Scientist: The target is the saccharopine dehydrogenase NADP binding domain-containing protein of Myroides pelagicus, possibly just one domain: MKDNILIIGGYDKVGRIISKHLTAAFAHKVIIAGRNFQKADALASELDHKAIAYSLDISNCTDIALLDKTKLVIMCIDQKDTAFAKLCIQKQVLYLDITANDLFIEQMALLDQEAIDN

The starting nanobody, numbered sequentially, is: QVQLQESGGGLVQPGGSLRLSCAASGSIGSIAYVGWYRQAPGKQREPVAISKDDDLMLYAEPVKGRFTISRDNAQNKVYLQMNSLKPEDTAVYYCWLTVLGEEKASWGQGTQVTVSS

Structure prediction before any mutation:
């Protein structure tokens, strides 16, 4: 049921590289998401639609059904709060934030433990 | 290879409804994604609704709550129910799918939807 990989900001800089590598390894499981749909769709087309693009604003996310089908979220953009990460925990979604290396490791350990407990 | 044929387009008044149908034929492998894209004049083609299996449906924001994608696996058909249509929904609508292990997506020829008084 949960088998999708959601990459927030997956079309710029490091996110673009991650999207390409994960799509090659996990064809048809990668969703390239963010506020810039055109960039996401351009990357999805570059990858022969083995990934799909989706318009998502994490500050106003209402896509509960998407998270219900998502195994892993990779956050490639800076965030101002932890609201989206908390939603991922509540929905038992693994969460990686690649924008802050030391904080990222600590956050992963905390979120991973919370996902296991739920 | 998979061949896709859309039907159900046409002219409708604002607030009306249309149901698009897409029939898939040929050598159909394991479908990864299936759905609908649209292209309005002078704009880039954009996704409208995408389904993976029968349990994940993604909709573009402008159509959420108005459009519904569904499948009839026995007949190899995909549908797009379009309710509360608006003039900005005017576009050519394309059926689209991808198959596991295939390099390229399959596209239909498109069906015109026109929403006008």

Every structure and binding effect here is predicted by a model, not measured in a laboratory.

The first mutant changes the binder's alanine 32 to leucine in CDR1, plus isoleucine 50 to arginine and leucine 56 to isoleucine in CDR2. On the target, Ala32 touches His28, Ile50 meets Ile52, and Leu56 rests against Leu66 and Lys69. How would you characterise the outcome?

Colleague: Greatly impaired predicted binding, with no reliable pose. Arginine may suit the nonpolar Ile52 poorly, but no replacement is isolated. The starting design remains our template, the best so far.

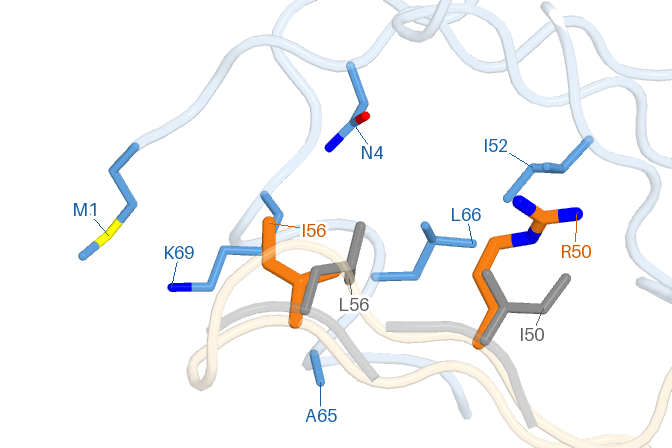
Isoleucine 50 to arginine and leucine 56 to isoleucine, overlaid on the earlier pose near target Ile52, Leu66 and Lys69, with old side chains gray, new ones orange and target residues blue. Only one of the repeated predictions is pictured each time, with dashes for its possible hydrogen bonds; a bond that most other predictions lack is treated as absent in the text.

Scientist: Next come tyrosine 59 to serine in CDR2, and glutamate 102 to aspartate and alanine 105 to methionine in CDR3. The old residues respectively graze target Tyr54, graze Lys50 and lie against His49. Would this make the binder better?

Colleague: Probably not; it looks far worse, and the model cannot place it confidently. Methionine might crowd target His49, though any of the three could be responsible.

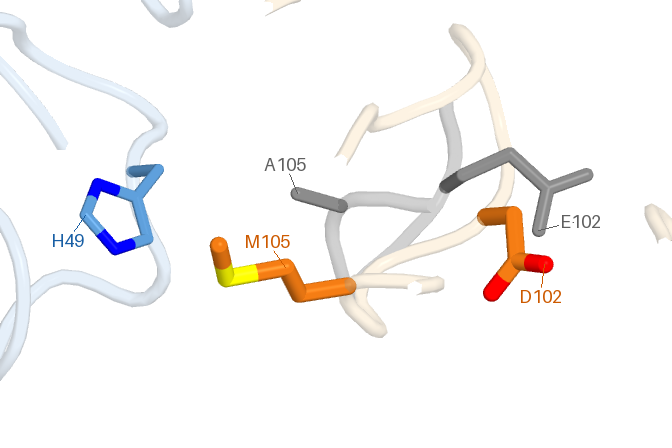
Alanine 105 to methionine and glutamate 102 to aspartate, with target His49.

Scientist: CDR1's Tyr33 lies against target His28 and Ile52, hydrogen bonding to the His28 backbone. True or false: tyrosine 33 to asparagine would favor binding.

Colleague: True, as predicted, and this becomes the template. Asn33 only brushes those residues, and binder Trp96 loses target His49, but binder Lys52 gains packing against target Asn4, Ile31 and Ile52. Removing the ring may let that lysine settle closer.

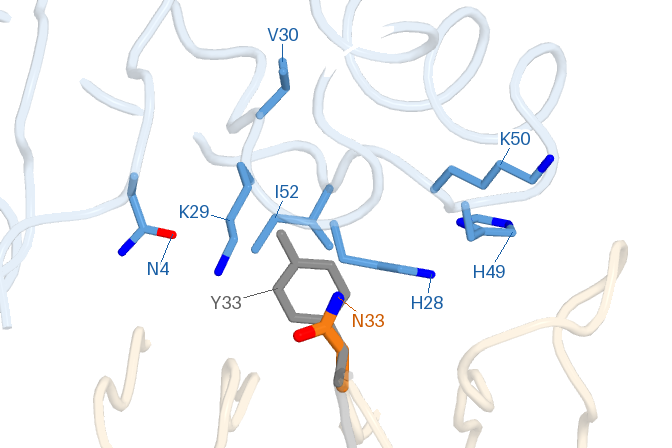
Tyrosine 33 to asparagine, near target His28, His49 and Ile52.

Scientist: CDR3's Val99 hardly reaches target His28. Is valine 99 to leucine likely to be harmful?

Colleague: No, it is predicted to be neutral. Leucine makes the same marginal contact, and the template keeps valine.

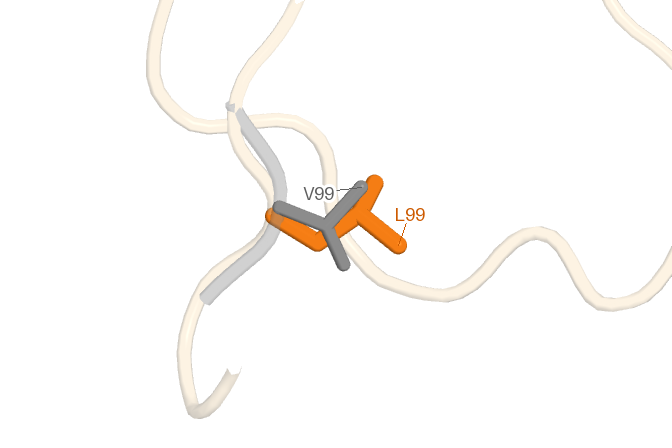
Valine 99 to leucine, with no target residue close enough to draw.

Scientist: And how would you characterise valine 99 to isoleucine, at that same glancing contact?

Colleague: Essentially unchanged predicted binding, so valine stays. Isoleucine also just skims target His28, suggesting this side chain contributes little to the interface.

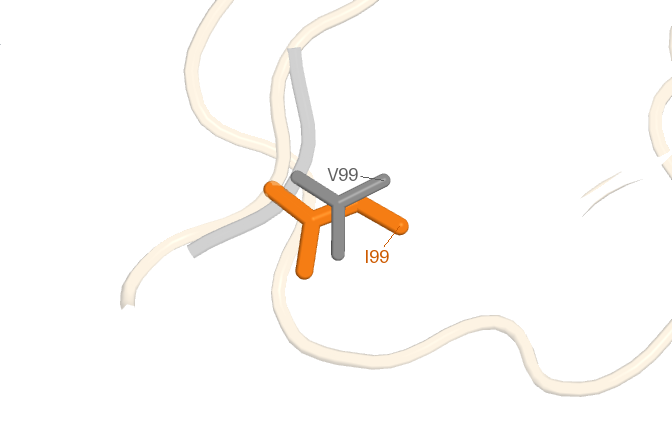
Valine 99 to isoleucine, with no target residue near enough to show.

Scientist: In CDR2, Lys52 hydrogen bonds to target Asn4 and the His28 backbone, Leu56 touches target Ala65, Leu66 and Lys69, and Leu58 meets target Tyr54 and Leu66. Would lysine 52 to arginine, leucine 56 to lysine and leucine 58 to isoleucine together help?

Colleague: Probably not; the prediction is much worse, without a trustworthy pose. A lysine beside target Lys69 could be repelled, but these effects cannot be separated.

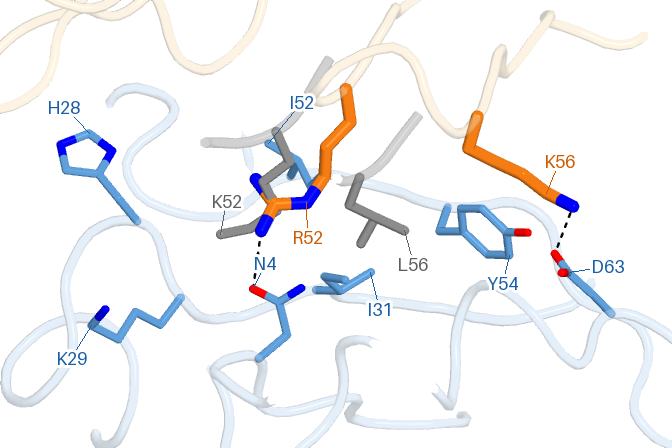
Lysine 52 to arginine and leucine 56 to lysine, with target Asn4, His28, Ile52 and Tyr54.

Scientist: True or false: leucine 56 to phenylalanine alone, where leucine meets the target's helical Ala65, Leu66 and Lys69, would favor binding.

Colleague: False; predicted binding is about the same, so leucine stays. The ring keeps target Leu66 and Lys69 and trades Ala65 for Asn4 and Ile31. Elsewhere the binder gains contacts with target His49, but loses some Lys52 packing and Lys64's salt bridge to target Asp63. These shifts may cancel.

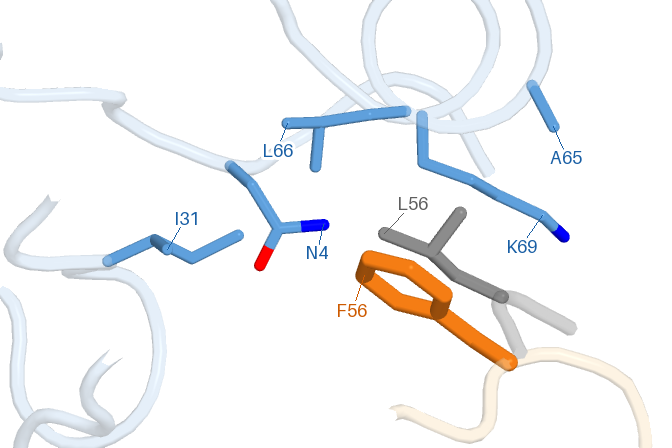
Leucine 56 to phenylalanine, among target Asn4, Ile31, Leu66 and Lys69.

Scientist: Is leucine 56 to glutamate, against that same helix, likely to be harmful?

Colleague: Yes, it is predicted to be harmful, and no dependable pose emerges. Despite target Lys69 nearby, burying a carboxylate against Ala65 and Leu66 is probably costly.

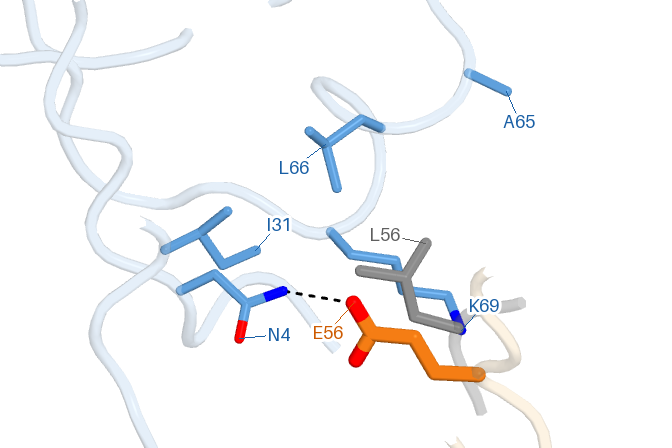
Leucine 56 to glutamate, near target Ala65, Leu66 and Lys69.

Scientist: Characterise leucine 56 to tyrosine on that patch.

Colleague: Impaired binding, in the model. Tyrosine keeps target Leu66 and Lys69 but loses Ala65 without phenylalanine's gains, and binder Lys64 again loses its salt bridge. Since phenylalanine is tolerated, the polar hydroxyl seems the likelier problem than the ring.

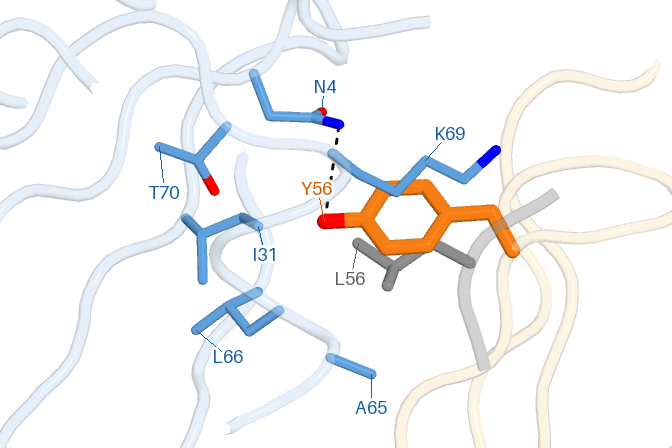
Leucine 56 to tyrosine, near target Ala65, Leu66 and Lys69.

Scientist: Besides its hydrogen bonds, binder Lys52 lies along target Asn4, Ile31 and Ile52. Would lysine 52 to proline improve things?

Colleague: Probably not; it looks far worse, with no convincing modelled pose. Proline lacks lysine's reach and hydrogen bond donor, and may distort CDR2.

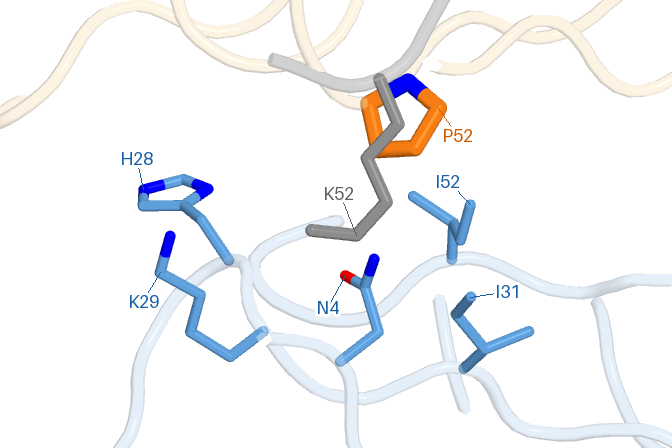
Lysine 52 to proline, near target Asn4, His28, Ile31 and Ile52.

Scientist: Now take leucine 58 to arginine, with leucine 100 to aspartate and alanine 105 to proline in CDR3. On the target, Leu58 touches Tyr54 and Leu66, Leu100 touches His28, and Ala105 touches His49. True or false: this mutant would favor binding.

Colleague: True, by a large predicted margin, and all three enter the template. Arg58 lies against target Phe37, Tyr54 and Ser55, hydrogen bonds to Tyr54 and the Ser55 backbone, and takes over the Asp63 salt bridge from binder Lys64. Asp100 hydrogen bonds to target His28, and Pro105 meets target Asp48. Binder Asn33 and Tyr37 gain hydrogen bonds to target His49, although a hydrogen bond to target Asn4 and a salt bridge to Lys50 disappear. Arginine's network looks important, but this mutant alone cannot assign credit.

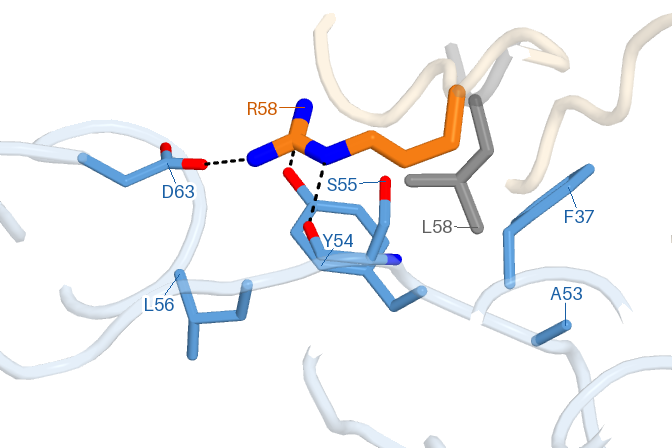
Leucine 58 to arginine, with the old binder overlaid on the new pose, near target Phe37, Tyr54, Ser55 and Asp63.

Scientist: Binder Lys52 now touches target Asn4 and Ile52 and bonds to the His28 backbone. Is lysine 52 to histidine likely to hurt?

Colleague: No, the prediction is neutral, so lysine stays. Histidine keeps target Ile52 and hydrogen bonds to Asn4 instead, so one polar contact may substitute for another.

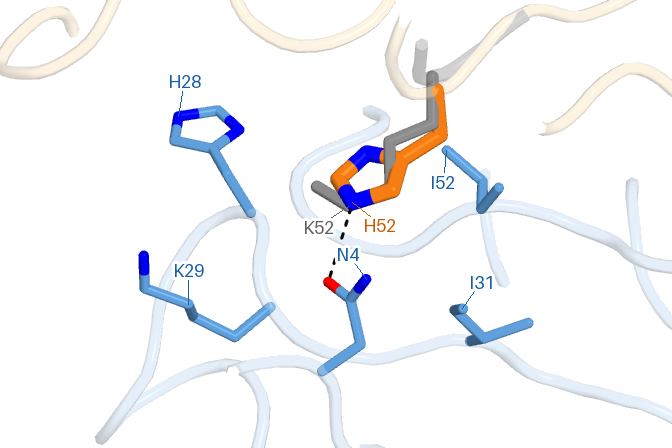
Lysine 52 to histidine, near target Asn4, His28 and Ile52.

Scientist: CDR2's Ile50 sits against target Phe37, Ile52 and Ala53. Characterise isoleucine 50 to valine.

Colleague: Improved predicted binding, giving a new template. Valine keeps target Phe37 and Ile52 and drops Ala53. A smaller hydrophobic group may fit more comfortably, though the contacts don't explain the gain.

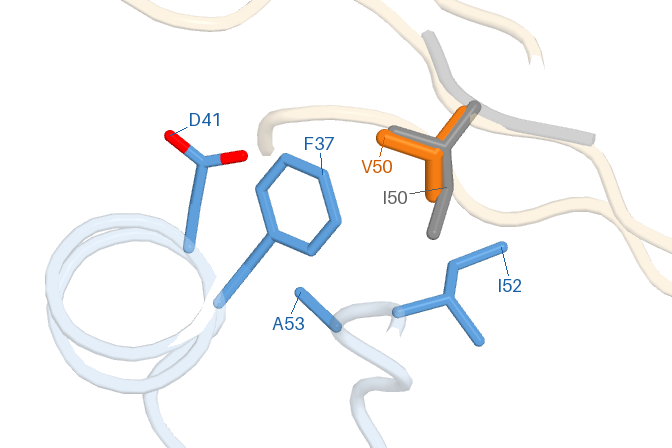
Isoleucine 50 to valine, near target Phe37, Ile52 and Ala53.

Scientist: CDR1's Ala32 rests on target His28. Would alanine 32 to asparagine make the binder better?

Colleague: Probably not; predicted binding looks unchanged, and alanine stays. Asparagine still touches His28, apparently without using its amide. Added contacts elsewhere, with target Ile31 and Lys50, bring no clear benefit.

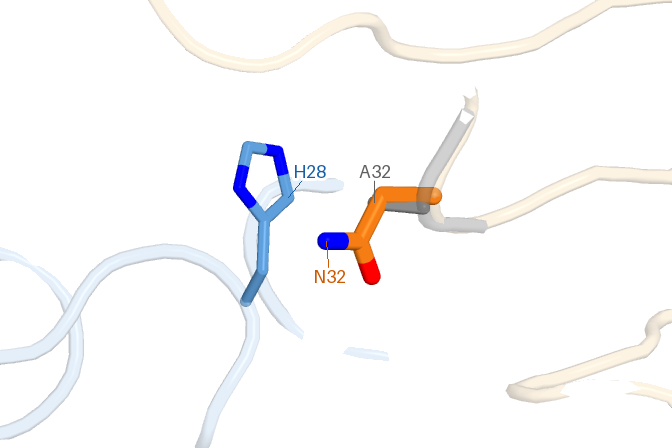
Alanine 32 to asparagine, beside target His28.

Scientist: In this template, CDR3's Asp100 only grazes target His28. True or false: aspartate 100 to asparagine would favor binding.

Colleague: False; binding is expected to be about the same, so aspartate stays. Asparagine hydrogen bonds to His28, suggesting that neither this bond nor the negative charge is decisive.

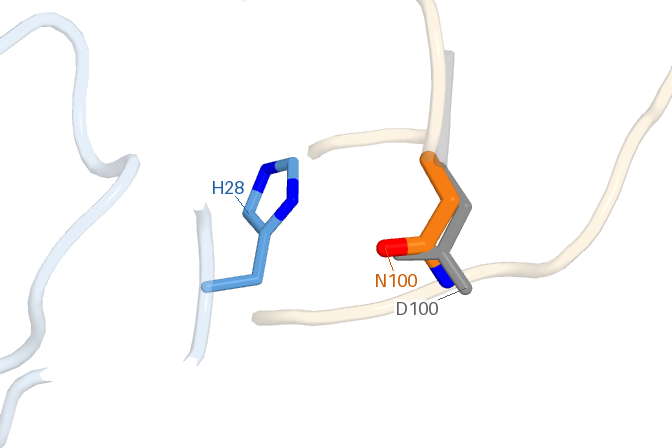
Aspartate 100 to asparagine, beside target His28.

Scientist: Binder Arg58 engages target Phe37, Tyr54, Ser55 and Asp63. Is arginine 58 to leucine likely to be harmful?

Colleague: Yes, severely, in the prediction. Leucine keeps only packing against Tyr54, and binder Asn33 and Tyr37 lose their hydrogen bonds to target His49. New bonds elsewhere fail to compensate. This reversal isolates arginine, whose length and charged, hydrogen bonding tip probably anchor the interface.

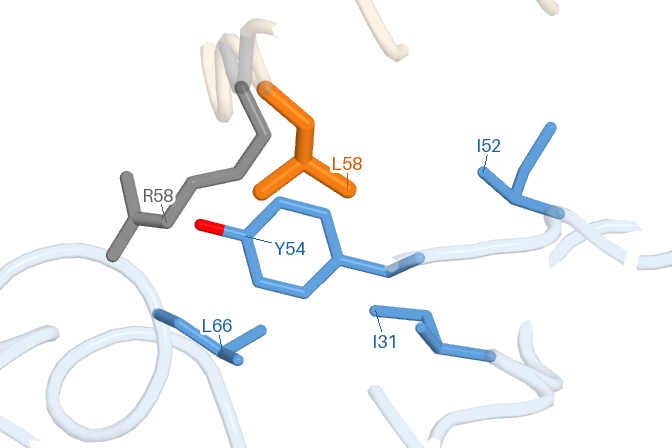
Arginine 58 to leucine, with the old binder overlaid on the new pose, near target Ile52, Tyr54 and Leu66.

Scientist: Which design is best overall?

Colleague: The template carrying Asn33, Val50, Arg58, Asp100 and Pro105, predicted to bind far better than the start, with a confidently modelled interface: QVQLQESGGGLVQPGGSLRLSCAASGSIGSIANVGWYRQAPGKQREPVAVSKDDDLMRYAEPVKGRFTISRDNAQNKVYLQMNSLKPEDTAVYYCWLTVDGEEKPSWGQGTQVTVSS

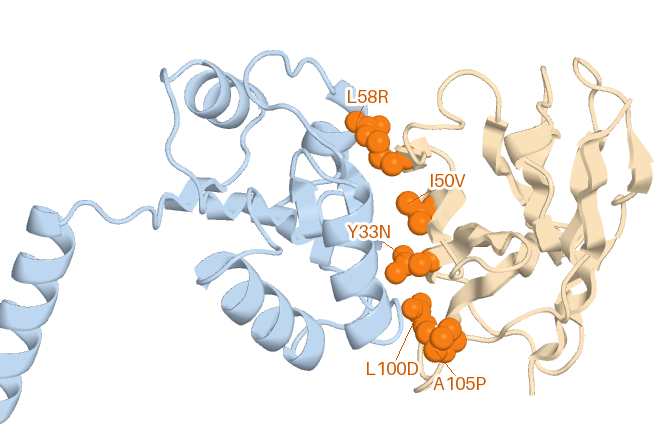
The final complex, with the target pale blue, the binder pale orange and side chains differing from the start as orange spheres.

Scientist: What does this target want from a binder?

Colleague: The predictions favor arginine at binder position 58, reaching target Tyr54, Ser55 and Asp63. They favor compact, nonpolar valine at 50 against target Phe37 and Ile52, leucine or phenylalanine at 56 against the target's Leu66 helix, and asparagine over tyrosine at 33, bonding to the target's His49 backbone. Position 52 suits a hydrogen bond donor, lysine or histidine, while 32, 99 and 100 tolerate the modest single replacements tried. The predictions argue against proline at 52, glutamate or tyrosine at 56, and returning to leucine at 58.